The target is uncharacterized protein K02A2.1 from Caenorhabditis elegans.

Target sequence: MTSDRNGKLKPRLEAALNALKSVPCVDKQKLGAFGFCIGGLCSLDCARYRFDGIRAVISFHGTLTPIEGIPLELLDDNSIQVHHGDADKHVSKVTVDAFHEEMRARNSDFVFISHGKAMHSFTDPESAGIAPSGVGYDANAEKRSWKATLEFLKEAFA

Starting nanobody binder, numbered sequentially along the chain: EVQLVESGGGLVQPGGSLRLSCAASGFTLSRRYAIGWVRRAPGKGEELVARLYLFLGSTSYADSVKGRFTISADISKNTAYLQMNSLRVEDTAVYYCAKAGSFFFIGGPIFDYWGQGTLVTVSS

The predicted pose of the binder on its target:
């Protein structure tokens, strides 16, 4: 799925978003997304594709690789917050730098938070005790990322 | 292999209480998931009754059940719950447990797996 963002992932995200919009009490103009691991990439893609009504997205320890083969229009209508594990071996410094360059080029309203010592899946208590694999829970990073997420959402939907 | 199995439904008088359980198998319930309870009453569509974002610890409820229903989860037992108090005839429905994995829309999660449902009948 992640190897075919435009052909497979985009249609699935659109279908899910359209299903949400069909609910009578949903404000179609004040939507957001958040996710963990691959779900983090999915949430960033909702912003990158500029889906109508998506105003704020949050990614937790997800990959940051850009979508190939799309127009790189400005991200005028949404805000992005990223929670990155500084020790996450699945996301290289080159990838992080490229993400920052992409966000600058698209004039994104983004906040990037690098959690020192945190690895991939730092929000998942089940990843405790497997740190040699580059995956590990970090209670402080989880707590800090949660607090920042709540404040971000309050601002985005105020 | 992923399964969500609801239990605890049945017949209850108005004003009574029931506790629904949702036992997960084929995956381990963790803070990365969202759990919801959705009900379908005769002649009506689906209503999201209660939702718990396990990572955030936050809950939300439909206005029709706010103050009467409580969603919770016990990760050590791989089980989620819906405590239903002060039941009314209009709460009669099939109740489904549902989960959302690693990705969520804010405004309401889109569930990627549903249980088979358990019937709750509130009648004198």
């Amino acid at each position: 799925m992640t190897s075919d963002r435009n052909g497979k992932l985009k249609p699935r995200l659109e279908a899910a978003l359209n299903a949400l919009k069909s609910v009578p009490c949903v404000d179609k103009q004040k939507l957001g997304a958040f996710g963990f691991c691959i779900g983090g990439l999915c949430s960033l893609d909702c912003a990158r594709y500029r889906f109508d009504g998506i105003r704020a997205v949050i990614s937790f320890h997800g990959t940051l690789t850009p979508i190939e083969g799309i127009p790189l229009e400005l991200l005028d209508d949404n805000s992005i917050q990223v929670h990155h594990g500084d020790a996450d071996k699945h996301v290289s410094k080159v990838t992080v730098d490229a993400f920052h360059e992409e966000m600058r080029a698209r004039n994104s309203d983004f906040v990037f938070i690098s959690h020192g010592k945190a690895m991939h899946s730092f929000t998942d208590p089940e990843s405790a005790g497997i740190a040699p694999s580059g995956v590990g829970y970090d209670a402080n990073a989880e707590k800090r990322s949660w607090k920042a997420t709540l404040e971000f959402l309050k601002e985005a939907f105020a | 292999e992923v399964q969500l199995v609801e239990s605890g439904g049945g017949l209850v008088q108005p004003g009574g209480s029931l506790r629904l359980s949702c036992a997960a198998s084929g995956f381990t319930l963790s803070r990365r998931y969202a759990i919801g309870w959705v009900r379908r009453a005769p002649g009506k569509g689906e209503e999201l009754v209660a939702r718990l974002y396990l990572f955030l610890g936050s809950t939300s409820y439909a206005d029709s059940v706010k103050g009467r229903f409580t969603i919770s989860a016990d990760i050590s037992k791989n089980t989620a719950y819906l405590q239903m108090n002060s039941l009314r005839v209009e709460d009669t429905a099939v109740y489904y447990c549902a989960k959302a994995g690693s990705f969520f829309f804010i405004g309401g999660p889109i569930f990627d797996y549903w249980g088979q449902g358990t019937l709750v009948t509130v009648s004198s």

All structures and binding effects described here are computed, not measured.

In trial 1, if we introduce S to G at position 102 and I to L at position 106, what we see is tighter predicted binding. Both residues lie in the binder's CDR3 loop and keep their backbone hydrogen bonds, to target F36 and G32 respectively. Leucine still rests against target G32, F34, L153 and F157, but no longer A33. Its shape may suit this hydrophobic patch, or glycine may ease the backbone pairing; the trial cannot separate the two. This variant becomes the reference, the best design so far, on which later substitutions are made.

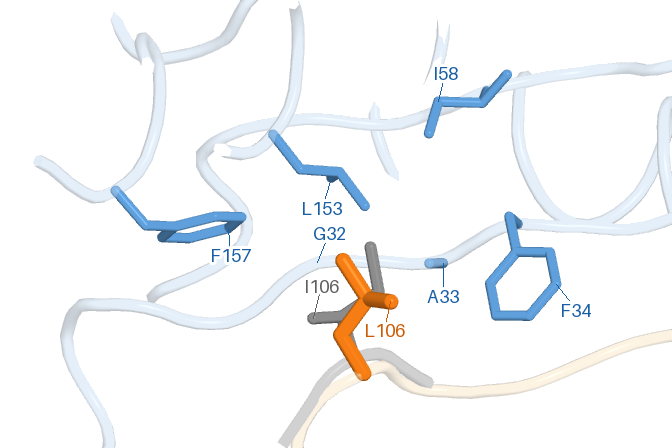
I to L at position 106, with the old side chain gray, the new one orange, and target residues including G32, F34, L153 and F157 blue. Only one of the repeated predictions is pictured each time, with dashes for its possible hydrogen bonds; the text goes by what most predictions agree on, which may be fewer bonds.

Taken alone, F to L at position 104 in trial 2 may well bind the target slightly more tightly than the reference. This CDR3 residue keeps its backbone hydrogen bond and packing with target F34 but lets go of F36. Binder Y53 also loses target F34, and binder L106 loses target F157. The contacts do not explain the small gain, though a smaller side chain may fit more easily here. L104 is carried forward.

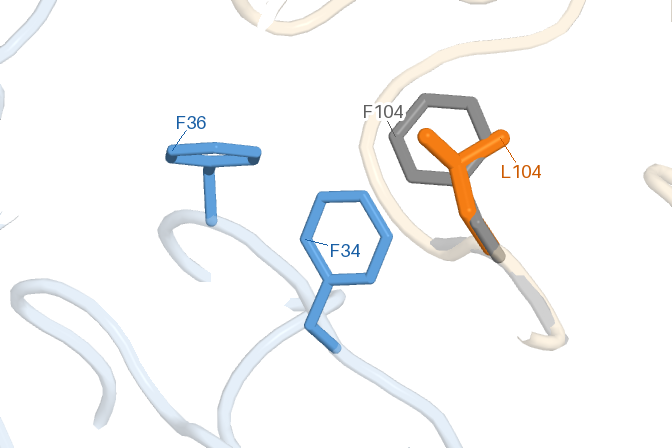
F to L at position 104, beside target F34 and F36.

Trial 3 combines Y to N at position 33, L to I at position 54, L to F at position 104 and F to L at position 105. One would expect this variant to bind far more weakly than the reference. Binder positions 33 and 54 make no lasting target contact before or after, and F104 regains target F36. In CDR3, F105 reaches target A16, L17, L20, A33, C46 and I54, whereas leucine reaches only A16 and L20. An underfilled hydrophobic pocket may contribute, though no substitution is isolated. None is kept.

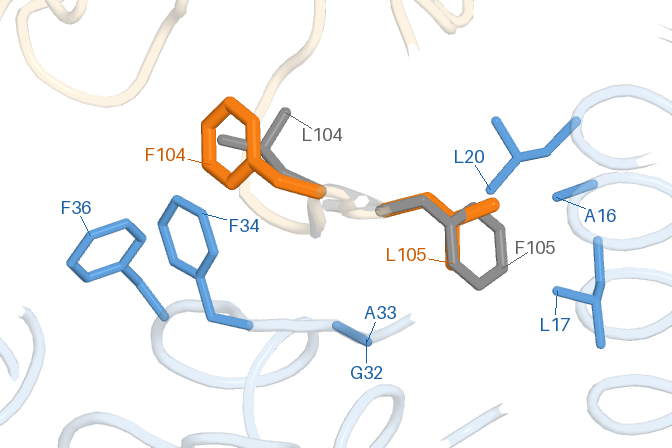
F to L at position 105 and L to F at position 104, with target A16, L17, L20, F34 and F36.

In trial 4, calculations indicate that T to R at position 28, R to Y at position 32, L to F at position 104 and G to L at position 107 together strongly disfavor complex formation. In the reference, binder T28 lies against target E126, binder R32 forms a salt bridge with target D124, and binder G107 grazes target L20, V26 and L31. Tyrosine cannot form that bridge, and leucine may crowd the space glycine leaves. The variant cannot be placed reliably on the target, however, so these explanations are guesses. The reference stands.

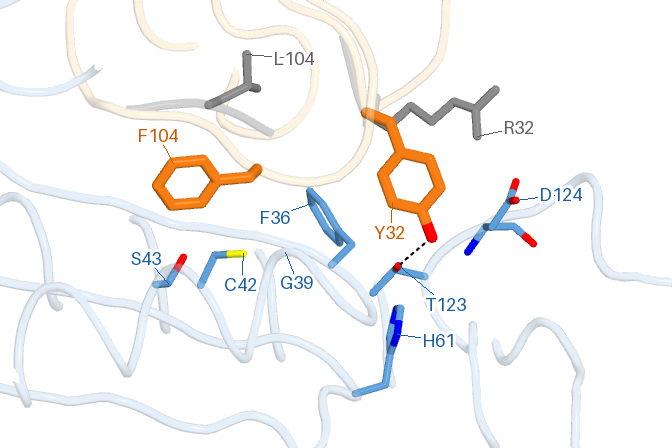
L to F at position 104 and R to Y at position 32, with the old binder laid onto the new pose near target F36, T123 and D124.

Trial 5 makes R to Q at position 32, L to F at position 56, F to L at position 105 and G to F at position 108. Judged against the reference, the set confers essentially no change in predicted binding. Binder Q32 holds target D124 by a hydrogen bond instead of a salt bridge, and L105 loses target A33, C46 and I54. Meanwhile F56, in CDR2, adds target T149 and L150 to its contacts with F34 and L153, and binder F108 meets target V23. The new packing may offset the losses, but the set is not adopted.

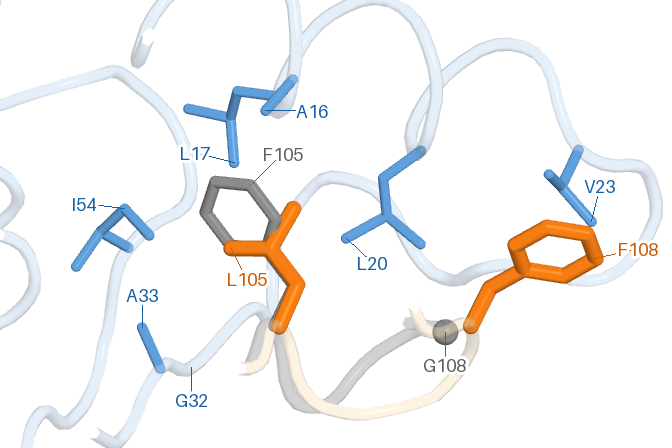
F to L at position 105 and G to F at position 108, with target A16, L17, L20, V23 and I54.

When trial 6 introduces T to R at position 28 and G to W at position 102, predicted binding is greatly weakened. Binder R28 stays against target E126 and adds a backbone hydrogen bond to it. W102 keeps the backbone bond to target F36 and gains target I38 and G39. Elsewhere, though, binder F55 loses its packing with target F36 and F60 and its backbone bond to W146. The added bulk may shift the binder, so new local contacts need not mean a better interface. Both substitutions are dropped.

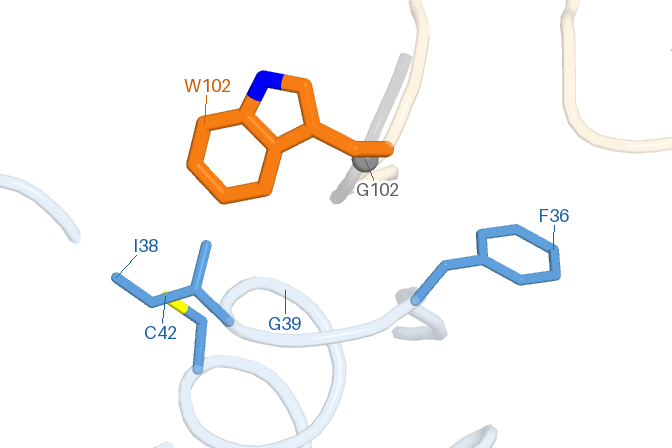
G to W at position 102, with target F36, I38, G39 and C42.

In trial 7, if we introduce R to Q at position 32 and L to F at position 106, the prediction is much looser binding. No trustworthy model of the complex emerges, so the new contacts are unknown. In the reference, binder L106 nestles among target G32, F34 and L153, where a rigid ring may not fit. Because Q32 was tolerated in trial 5, suspicion leans toward F106, without proof. The reference is unchanged.

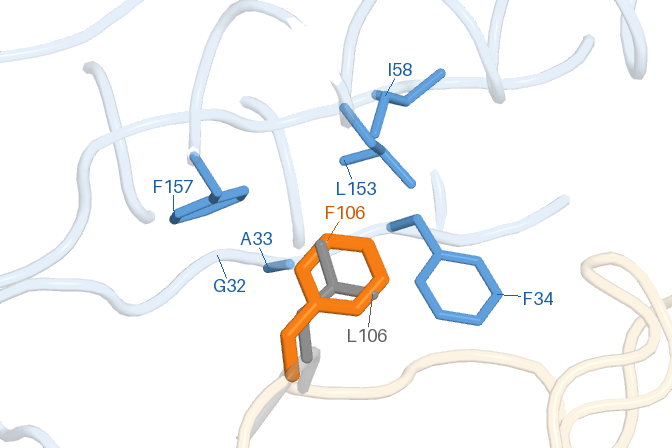
L to F at position 106, with target G32, F34, L153 and F157.

Trial 8 brings S to H at position 30, R to Q at position 32, G to V at position 57 and S to D at position 58. This variant may well bind the target more tightly than the reference. In CDR1, Q32 stays on target F36 but gives up target D124, while H30 packs against and hydrogen bonds to that aspartate, where serine had no stable contact. In CDR2, V57 newly brushes target W146, and position 58 still has no steady partner. Histidine is a plausible donor for a carboxylate, but the credit belongs to the group, and all four enter the reference.

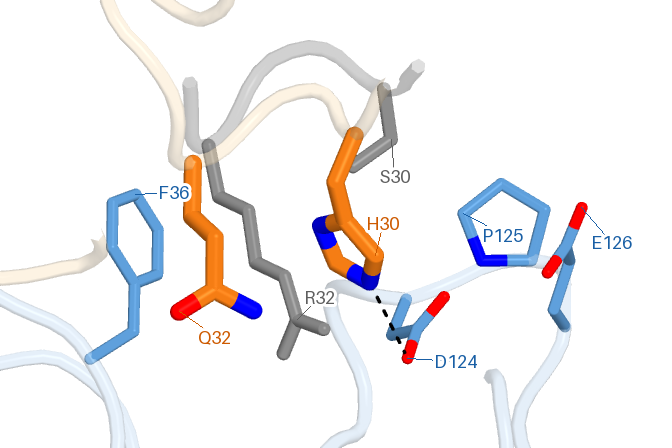
R to Q at position 32 and S to H at position 30, with target F36, D124, P125 and E126.

In trial 9, one would expect L to N at position 52 to bind about as tightly as the reference. Neither side chain at this CDR2 position consistently touches the target, which may explain the tolerance. Binder H30 loses its contacts with target D124 at no evident cost, suggesting that this pairing is not essential. L52 stays.

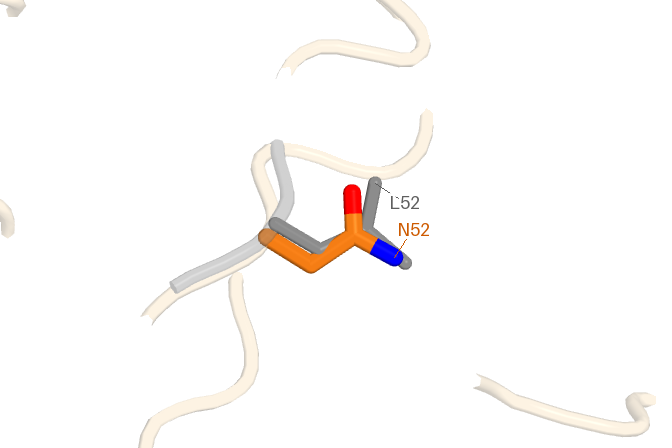
L to N at position 52, with no target residue close enough to be drawn.

For trial 10, calculations indicate that V to F at position 57 with L to W at position 104 strongly disfavors complex formation. F57 loses valine's light touch on target W146, and W104 makes the same contacts with target F34 as leucine. Binder F55 loses its backbone bond to target W146, and binder L56 leaves target F34. Either larger side chain could be displacing CDR2, and neither is kept.

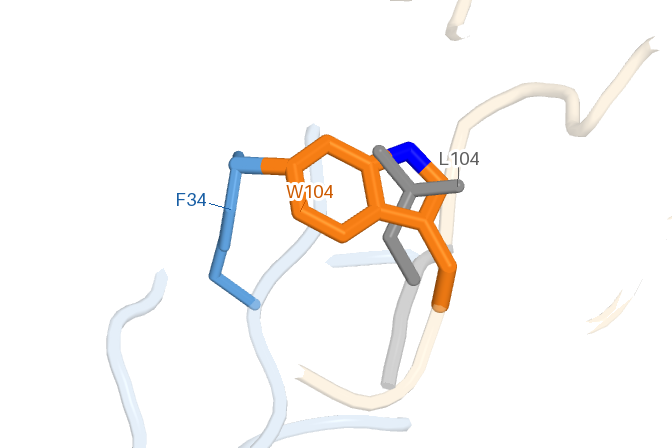
L to W at position 104, beside target F34.

Judged against the reference, T to N at position 28 in trial 11 confers no appreciable change in modelled binding. Threonine leans on target E126, whereas asparagine finds no lasting partner, so that contact seems to matter little. T28 remains.

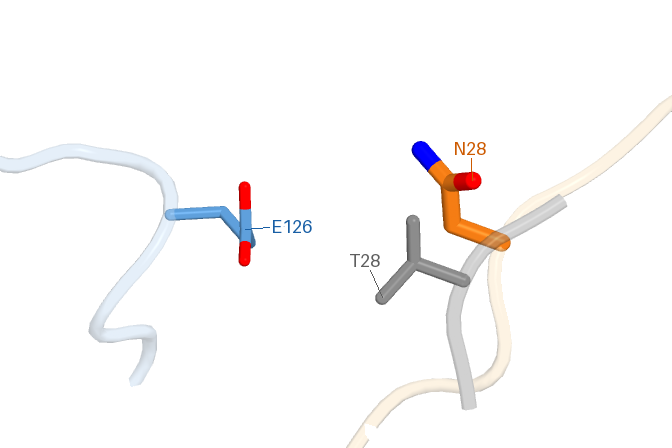
T to N at position 28, near target E126.

When trial 12 introduces T to H at position 28, predicted binding is left essentially unchanged. Histidine lies against target E126 as threonine does, and binder H30 again parts from target D124 without an apparent penalty. This stretch of CDR1 seems forgiving, and the reference stays as it is.

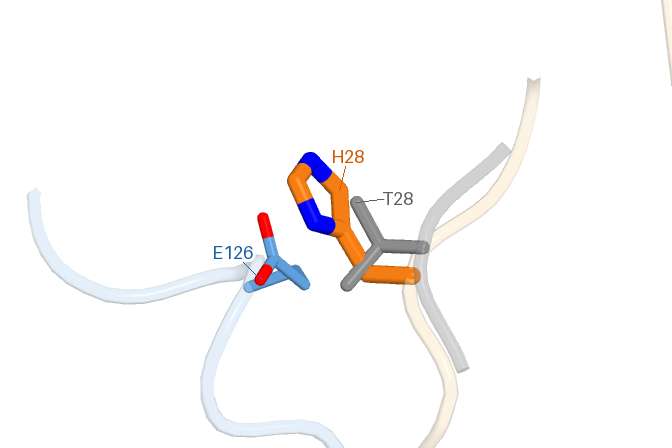
T to H at position 28, near target E126.

In trial 13, if we introduce V to G at position 57 and L to F at position 104, we see looser computed binding. Both restore starting residues. G57 loses the slight contact with target W146, and F104 regains target F36, while binder F55 loses its backbone bond to target W146. The result agrees with the preference for leucine in trial 2, although removing valine may also count. Neither is carried forward.

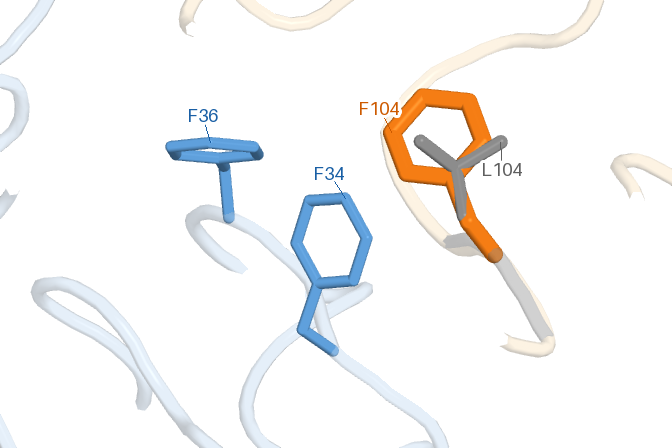
L to F at position 104, beside target F34 and F36.

Trial 14 combines Q to R at position 32, V to G at position 57, L to F at position 104 and F to L at position 105. This variant may well bind far less tightly than the reference. Binder R32 recovers its salt bridge with target D124, but binder R31 loses its own with target E142, and L105 retains only target A16 and L20. The drop exceeds that of trial 13, pointing to position 32, position 105 or both, with the emptier pocket a plausible cause. The set is discarded.

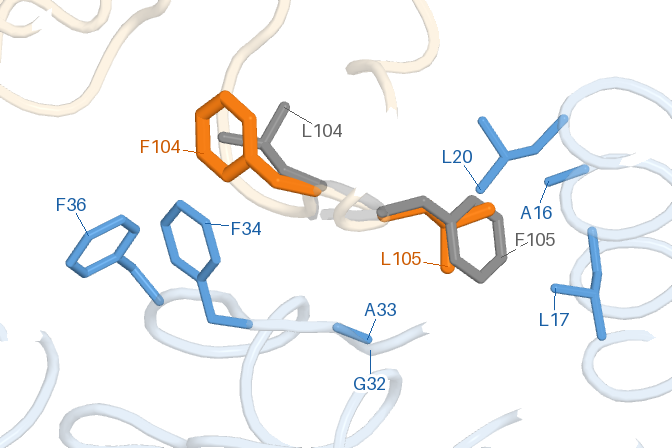
F to L at position 105 and L to F at position 104, with target A16, L17, L20, F34 and F36.

The best design overall comes from trial 8, carrying H30, Q32, V57, D58, G102, L104 and L106. It is predicted to bind far better than the starting nanobody, with moderate confidence in the modelled interface.

Final sequence: EVQLVESGGGLVQPGGSLRLSCAASGFTLHRQYAIGWVRRAPGKGEELVARLYLFLVDTSYADSVKGRFTISADISKNTAYLQMNSLRVEDTAVYYCAKAGGFLFLGGPIFDYWGQGTLVTVSS

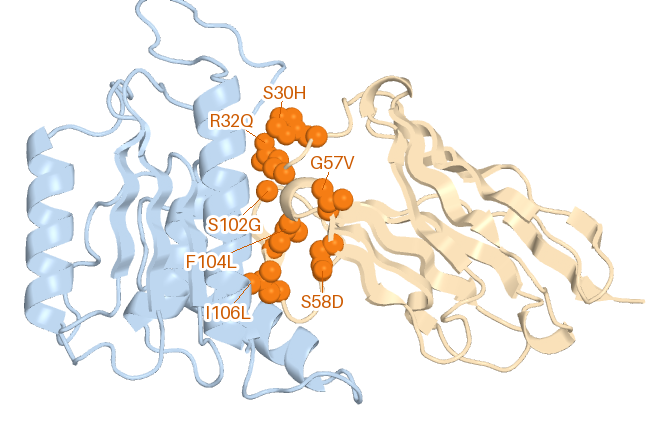
The whole final complex, with the target pale blue, the binder pale orange and the side chains that differ from the start as orange spheres.

The predictions favor a binder whose CDR3 pairs its backbone, at positions 102, 104 and 106, with target strand residues F36, F34 and G32. They favor glycine at 102 and leucine at 104 and 106; every variant that introduces an aromatic ring at these positions fares worse, though always alongside other substitutions. Rings appear better placed at 103, never varied, against target L13, C42 and C46, and at 105, in the pocket by target A16, L17 and L20. Shrinking F105 is best avoided, since it breaks even only alongside added packing elsewhere.

Around this core, the favored design sets hydrophobic Y53, F55 and L56 against target F34, F36, F60, W146 and L153, and losing the backbone bond from binder F55 to target W146 repeatedly accompanies weaker predicted binding. CDR1 offers polar partners to the acidic patch, R31 for target E142 and, less critically, H30 for target D124. Binder position 28 tolerates asparagine or histidine, and position 52 tolerates asparagine, without predicted gain.